Client: My target is a GFA family protein from Alphaproteobacteria. Its site combines strands, loops and a helical stretch near the C-terminus.

The target sequence is: MSELQLDGGCLCGAVRFECRSKVLNAYKCHCRECQQSSGGGFMGVMWVHDRGFRFVKGEPKFHMSVPSAGRELHRGFCADCGATVIVRNTAAKGLLFIVPSALDDPSVFAPRMEIWTGRAYGWDLIDATTPTFEGQPSDQEMLSFATF

My starting nanobody, numbered sequentially rather than by an antibody scheme, is: EVQLVESGGGLVQAGDSLRLSCTASGRTFRLPARAWFRQAPGKEREFVSVIYLLSGYTDYADSVRGRFSISADSAKNTVYLQMNSLKPEDTAVYYCAVTNRLYIFDPDDEDEYDHWGQGTQVTVSS

The two are predicted to dock like this:
């Protein structure tokens, strides 16, 4: 897979980033935290190389949570406008998660699966052509969709 | 069942270099992290280095940082440990270890790894 230019930022422009990376994985997550933090029925997630990413204007604030399995998630949002731009998982060494809605060109987002669909609301349609998981996929299931 | 075969060990002089290889075969899961550990005679097995294949992230024990380098060849299902500026205290059996888990919380912890090789001897004479 060739690298992409994945630049973006928050709604108000106070936080901007540049990123050059392959897209290592991509999915929609319908879990409750993703619903609440995005404000929609799901959050899009794109895995990229952390080393290919940098903030070029401002910095987000981070909210830390420990969902299931004891993994620390740090959701980065603009303190001025509230837009979520990235997520970090402290156990996922060398990876960074970009929220596709923060991209200047979000059309590059191509979800490979939808996870936690058991939490999806009836008004939030699931793409029947995309692999789905009612909860958290197993580690090997997640890895089967990743680009190495 | 996963089979790990280490190779590249041997007897060398202090200051020399060696490259170890570890090839995974058999019915394999995706093995996103590969590590090297070593055990000197009469000592406990200790962490040497880890590579996370998905991200390319690497880490090293302080005793080898700057001298050893871990890398991988995904097409050959092989991880390498390049050992430069070898010292007599690097003498040990070197073991390859892998996990089929997506995340490793503590790469120094042997319990994080699901499969181990038989080891290859490295002897560094003064």
């Amino acid at each position: 897979m060739s690298e992409l230019q994945l630049d973006g930022g928050c709604l108000c422009g106070a936080v901007r980033f540049e990123c050059r990376s392959k897209v290592l994985n991509a999915y929609k997550c319908h879990c409750r935290e993703c619903q609440q933090s995005s404000g929609g029925g799901f959050m899009g997630v794109m895995w990229v190389h952390d080393r290919g990413f940098r903030f070029v204007k401002g910095e987000p604030k981070f909210h830390m949570s420990v969902p299931s399995a004891g993994r620390e998630l740090h959701r980065g949002f603009c303190a001025d406008c509230g837009a979520t731009v990235i997520v970090r998982n402290t156990a996922a060494k060398g990876l960074l998660f970009i929220v596709p809605s923060a991209l200047d060109d979000p059309s590059v987002f191509a979800p490979r699966m939808e996870i936690w669909t058991g939490r999806a609301y009836g008004w939030d349609l699931i793409d029947a052509t995309t692999p789905t998981f009612e909860g958290q996929p197993s580690d090997q299931e997640m890895l089967s969709f990743a680009t190495f | 069942e996963v089979q790990l075969v280490e190779s590249g060990g041997g007897l060398v002089q202090a200051g020399d270099s060696l490259r170890l290889s570890c090839t995974a075969s058999g019915r394999t899961f995706r093995l996103p992290a590969r590590a090297w550990f070593r055990q000197a005679p009469g000592k406990e097995r200790e962490f040497v280095s880890v590579i996370y294949l998905l991200s390319g992230y690497t880490d090293y024990a302080d005793s080898v940082r700057g001298r050893f380098s871990i890398s991988a060849d995904s097409a050959k299902n092989t991880v390498y440990l390049q050992m430069n500026s070898l010292k007599p205290e690097d003498t040990a059996v070197y073991y390859c270890a892998v996990t089929n888990r997506l995340y490793i919380f503590d790469p120094d912890d042997e319990d994080e790894y699901d499969h181990w090789g038989q080891g290859t001897q490295v002897t560094v004479s003064s």

Consultant: Every structure and outcome here is computed, and none has been confirmed by experiment.

Client: Does R30V/P32W/N100Y help or hurt? Binder Arg30 and Asn100 make backbone hydrogen bonds with target Gln140. Arg30 also touches target Leu143 and Phe148, and Pro32 touches Leu143.

Consultant: It is predicted to hurt badly, so the start remains the working design. The old contacts persist, and Trp32 even reaches target Leu95, so contacts don't explain the loss.

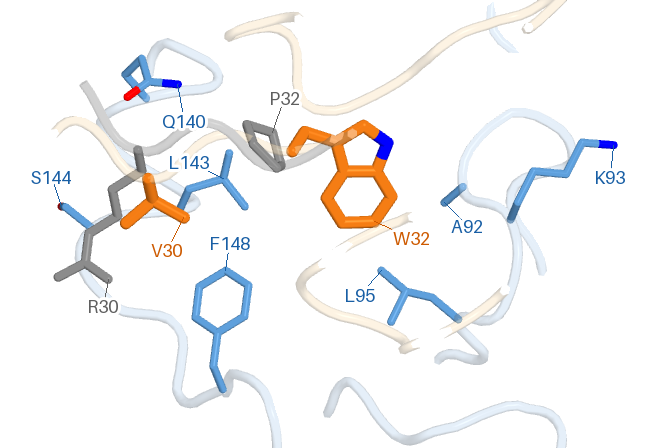
R30V/P32W near target Leu95, Gln140 and Leu143, with old side chains gray, new ones orange and target residues blue. Throughout, dashed lines are the polar contacts of just the one model drawn; only those that persist from model to model count as bonds in the text.

Client: What happens with L54A/Y103H? In CDR2, Leu54 nestles among target Leu24, Trp47, Leu95, Ala146 and Phe148. In CDR3, Tyr103 hydrogen-bonds to target Asn89 and touches Arg71, Ala91 and Ala92.

Consultant: Predicted binding decreases sharply, and the variant cannot be placed reliably. Alanine may leave that hydrophobic patch unfilled, though either change could be responsible.

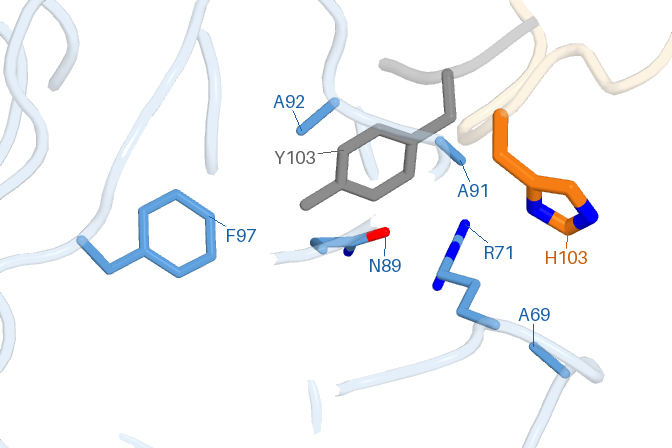
Y103H, overlaid on the earlier design's pose, near target Arg71, Asn89 and Ala91.

Client: Is N100S/Y103F better, worse or the same? It alters the residues bonded to target Gln140 and Asn89.

Consultant: Better, by prediction, and it becomes the working design. Ser100 keeps the backbone bond. Phe103 trades target Arg71 and Asn89 for Trp47 and Leu95, suggesting that without its hydroxyl the ring settles into greasier surroundings. Serine may contribute too.

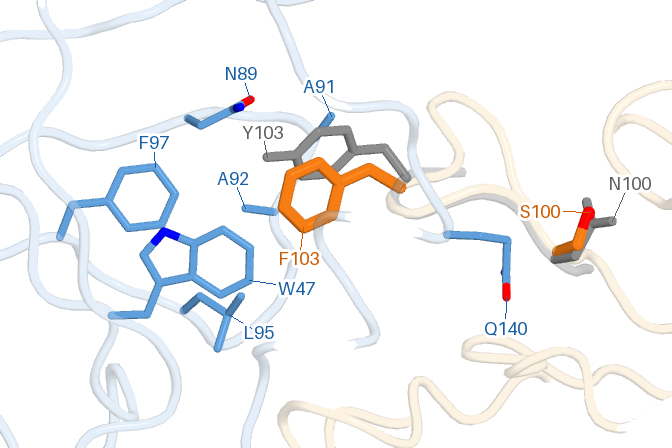
N100S/Y103F with target Trp47, Asn89, Leu95 and Gln140.

Client: How does F29T/R101N/F103Y bind by comparison? Phe29 and Arg101 only graze target Gln140 and Asp139, respectively, while Phe103 rests against target Trp47.

Consultant: It is modelled to bind more weakly and is dropped. Positions 29 and 101 stay marginal, while Tyr103 leaves target Trp47 and Leu95 for Arg71, Asn89 and Asp139. Its hydroxyl probably favors those polar neighbors.

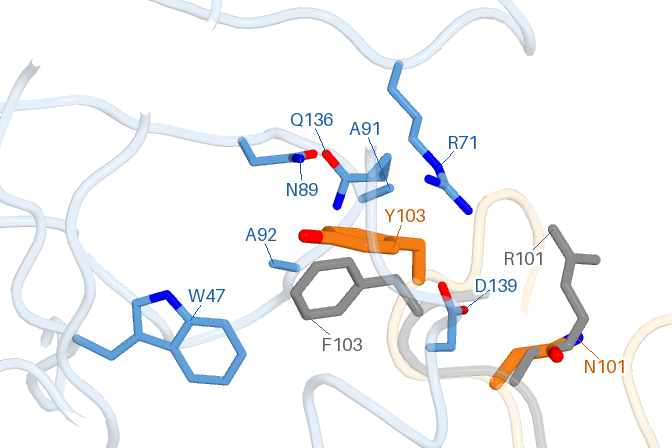
R101N/F103Y with target Trp47, Asn89 and Asp139.

Client: Does Y52F/G56E/R101K help or hurt? Tyr52 lies against target Lys93, Gly56 has no stable partner, and Arg101 brushes target Asp139.

Consultant: It helps in the prediction, and all three changes carry forward. Glu56 touches target His49 and forms a salt bridge with Arg51, while Phe52 and Lys101 behave like their predecessors. Binder Phe105 and Pro107 also engage target Lys93. The new charge pair is a plausible cause, but it isn't tested alone.

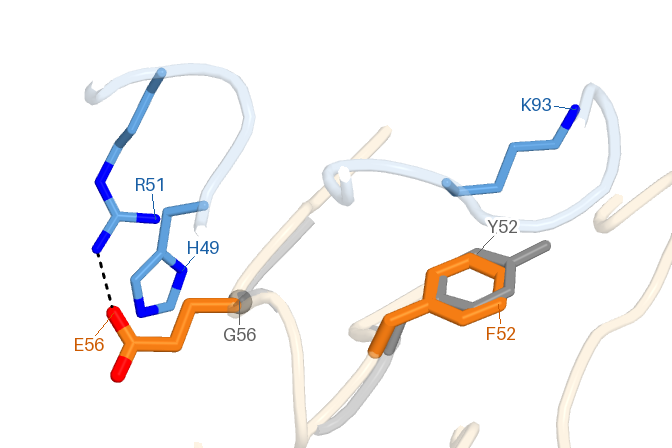
Y52F/G56E with target His49, Arg51 and Lys93.

Client: What happens with S55D/E56G/I104F? Ser55 hydrogen-bonds with target His49, Arg51 and Lys93, in each case involving backbone. Glu56 holds the salt bridge, and Ile104 skims target Ala91 and Lys93.

Consultant: Expected binding falls steeply, with no dependable bound structure, so the working design stands. Removing the bridging glutamate and charging a snug serine position could both be costly.

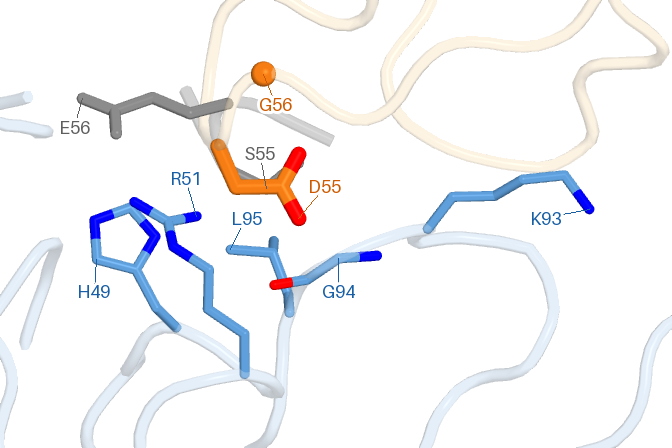
S55D/E56G with target His49, Arg51 and Lys93.

Client: Is L53F/F103Y better or worse? Leu53 touches target Phe148, and Phe103 touches target Trp47, Ala91, Ala92 and Leu95.

Consultant: Worse, as computed, so neither is kept. Phe53 retains its partner, but Tyr103 again leaves target Trp47 for the polar side, which may explain the decline.

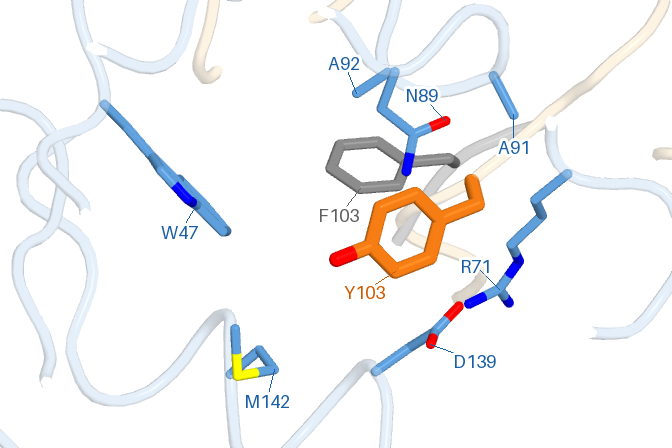
F103Y with target Trp47, Arg71 and Asn89.

Client: How does R30K/Y57I/F103M compare? Arg30 meets target Gln140, Leu143 and Phe148, Tyr57 covers target Lys93 and Gly94, and Phe103 sits as before.

Consultant: Its predicted binding is weaker than the working design's. Lys30 and Ile57 preserve their contacts, but Met103 shifts from target Trp47 and Leu95 to Arg71 and Asn89. Being hydrophobic may not suffice here without the flat ring.

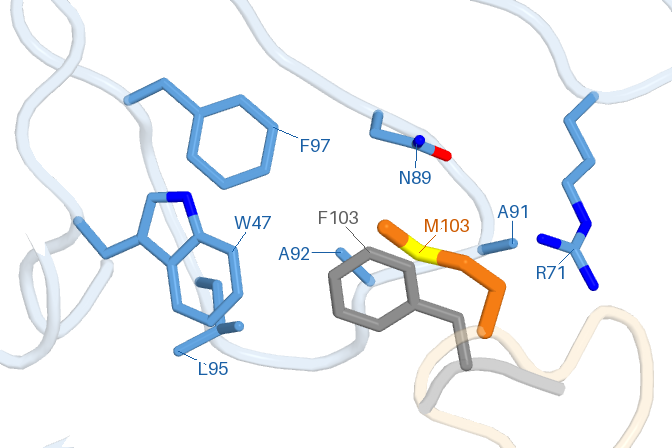
F103M with target Trp47, Arg71, Asn89 and Leu95.

Client: Does F52Y/F103Y help or hurt? It restores hydroxyls to the rings touching target Lys93 and Trp47, respectively.

Consultant: It is predicted to hurt, so both phenylalanines stay. Tyr52 still meets target Lys93, but binder Phe105 and Pro107 lose their hold on it, and Tyr103 loses target Trp47. That recurring loss points toward position 103, without isolating it.

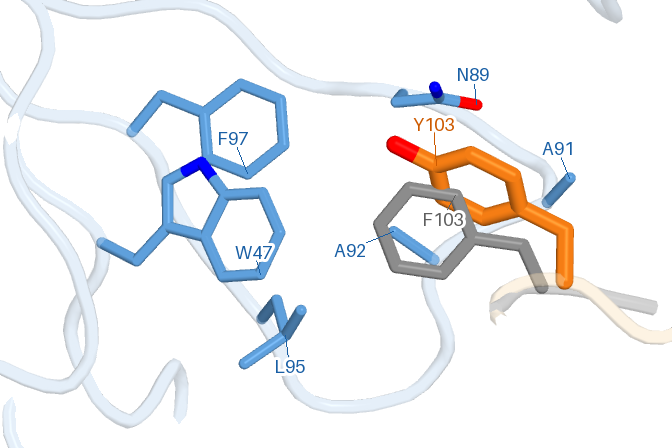
F103Y with target Trp47, Asn89 and Ala91.

Client: What happens with P32A/R34M/F105E? Pro32 touches target Leu143, and Arg34 has no lasting contact. Phe105 leans on target Arg71 and makes a backbone bond with Lys93.

Consultant: Predicted binding increases, making this the working design. Glu105 keeps that bond and adds hydrogen bonds to target Thr90 and the Ala91 backbone. Binder Phe103 loses target Leu95 but gains Arg71 and a backbone bond with Asp139. Ala32 and Met34 make little or no contact, so glutamate's fit to the loop seems the likeliest reason, though indirect effects are possible.

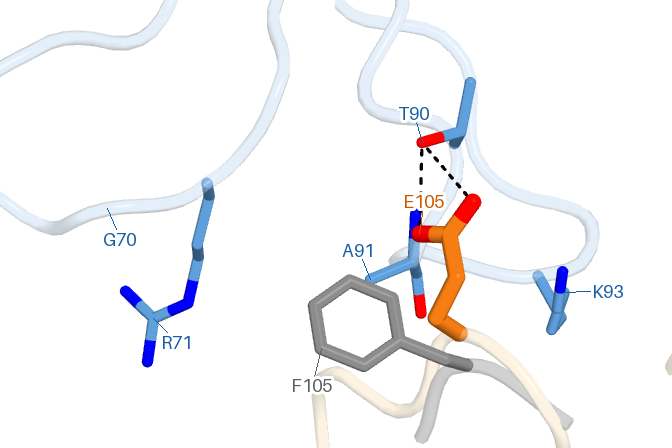
F105E with target Arg71, Thr90, Ala91 and Lys93.

Client: Is L54Y/Y57Q/I104T better or worse? Leu54 contacts target Leu24, Trp47, Ala146 and Phe148. Tyr57 covers target Lys93 and Gly94, and Ile104 pairs backbones with target Ala91.

Consultant: Far worse in the prediction, and it is set aside. Gln57 and Thr104 keep those contacts, but Tyr54 loses target Leu24, Trp47 and Ala146, while gaining a bond to the Lys93 backbone. Binder Phe103 also loses target Trp47. Tyrosine may be too large or polar for leucine's niche.

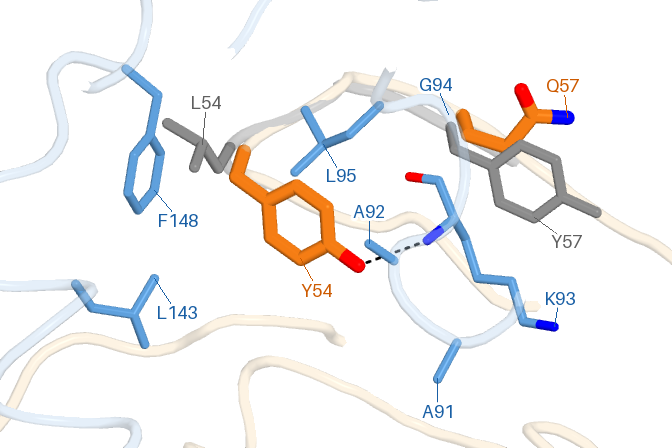
L54Y/Y57Q with target Lys93, Leu95 and Phe148.

Client: How does S55F/S100H bind by comparison? Ser55 bonds with target His49, Arg51 and Lys93, and Ser100 with target Gln140.

Consultant: Much more weakly, as modelled, so both serines stay. Of those bonds, Phe55 retains only the one to target His49, and His100 makes just glancing contact. The larger side chains probably disturb the close approach these bonds need.

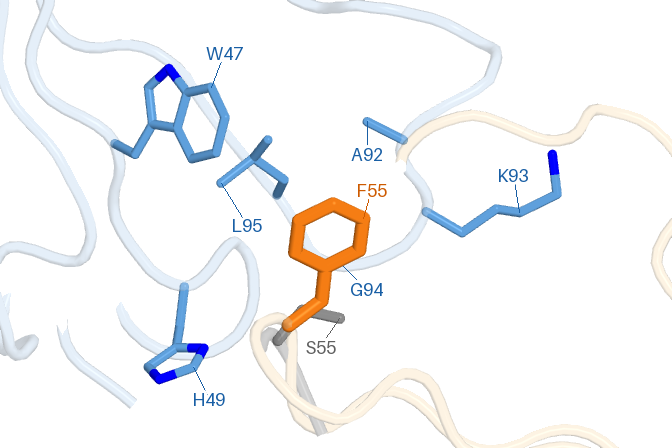
S55F with target His49, Ala92, Lys93 and Leu95.

Client: Does L31N/L53G/E105T help or hurt? Leu31 has no regular partner, Leu53 touches target Phe148, and Glu105 bonds with target Thr90, Ala91 and Lys93.

Consultant: It is expected to hurt and isn't adopted. Asn31 and Gly53 hardly reach the target, and Thr105 keeps only the backbone bond. Shortening positions 53 and 105 likely puts useful partners out of reach.

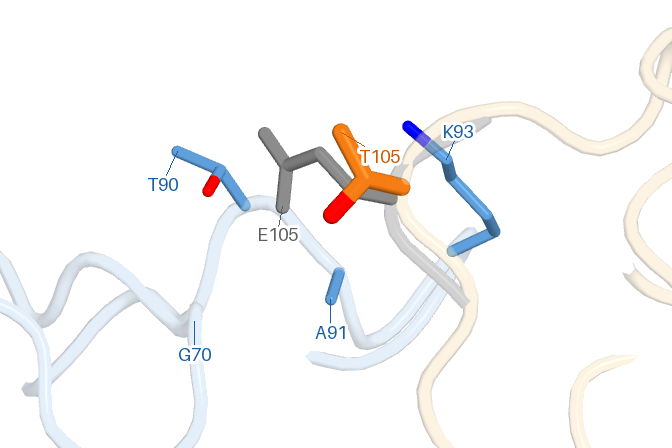
E105T with target Thr90, Ala91 and Lys93.

Client: What happens with L31Y/S55E/I104P? Leu31 still lacks a partner, Ser55 makes its hydrogen bonds beside target Gly94 and Leu95, and Ile104 bonds to the target's Ala91 backbone.

Consultant: Computed binding drops greatly, leaving the working design unchanged. Tyr31 merely brushes target Phe148, and Glu55 loses serine's hydrogen bonds. Pro104 loses its backbone bond, plausibly because proline has no amide hydrogen. Either loss could matter.

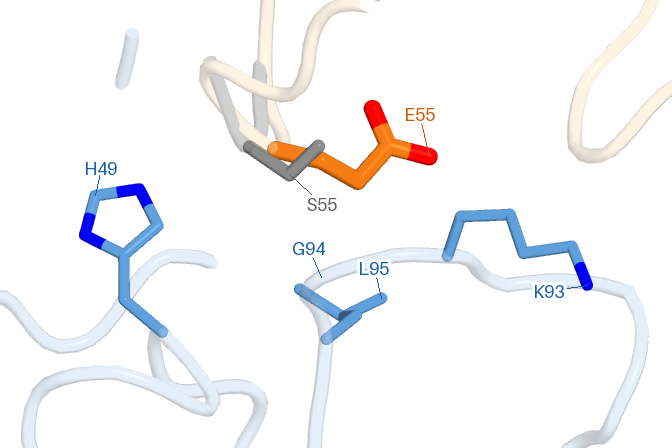
S55E with target His49, Lys93, Gly94 and Leu95.

Client: Is F29W/L53E/L54Y better or worse? Phe29 touches target Gln140, Leu53 touches target Phe148, and Leu54 occupies its hydrophobic niche.

Consultant: Far worse, by prediction. Trp29 keeps its contact, but Glu53 disengages and Tyr54 again loses target Leu24, Trp47 and Ala146. Poorer hydrophobic packing by CDR2 is the likely cause.

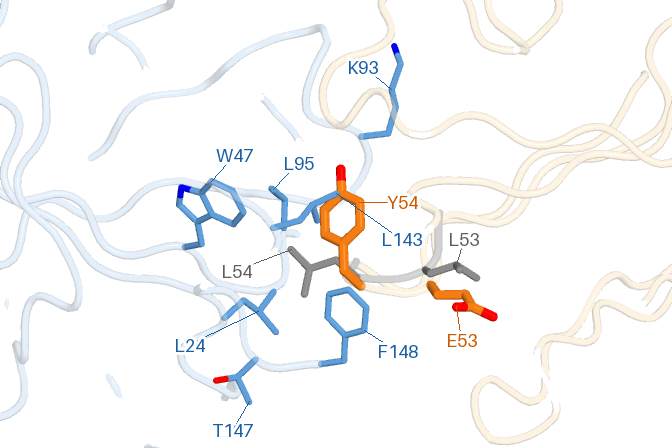
L53E/L54Y with target Leu24, Trp47 and Phe148.

Client: Which design comes out best overall?

Consultant: The one carrying P32A/R34M/Y52F/G56E/N100S/R101K/Y103F/F105E. It is predicted to bind far better than the start, with a confidently modelled interface.

Its sequence is: EVQLVESGGGLVQAGDSLRLSCTASGRTFRLAAMAWFRQAPGKEREFVSVIFLLSEYTDYADSVRGRFSISADSAKNTVYLQMNSLKPEDTAVYYCAVTSKLFIEDPDDEDEYDHWGQGTQVTVSS

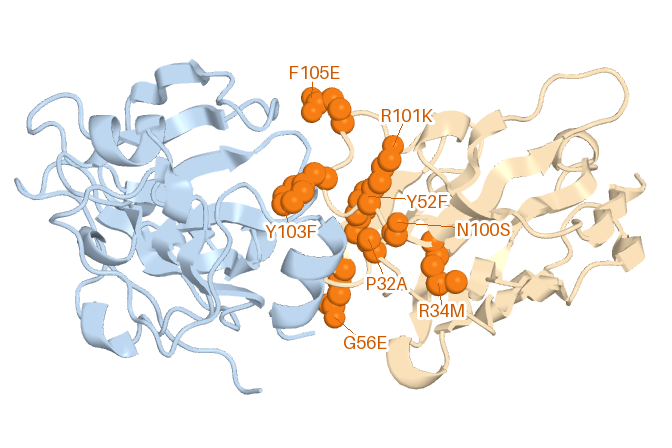
The final complex, with the target pale blue, the binder pale orange and side chains that differ from the start as orange spheres.

Client: What does this target want from a binder?

Consultant: The predictions favor a hydrophobic center with polar contacts around it, although grouped changes make each assignment an inference. Binder Leu53, Leu54, Leu102 and Phe103 together cover the target surface around Trp47, Leu143 and Phe148. Around them, the favored design has small serines at 55 and 100, Glu56 facing target Arg51, Glu105 reaching target Thr90 and Ala91, and a backbone at 104 free to hydrogen-bond.

The predictions disfavor variants with alanine or tyrosine at 54, bulky or acidic residues at 55, and tyrosine, histidine or methionine at 103. Glycine or glutamate at 53, rings at 100 and proline at 104 also appear only in designs predicted to bind more weakly.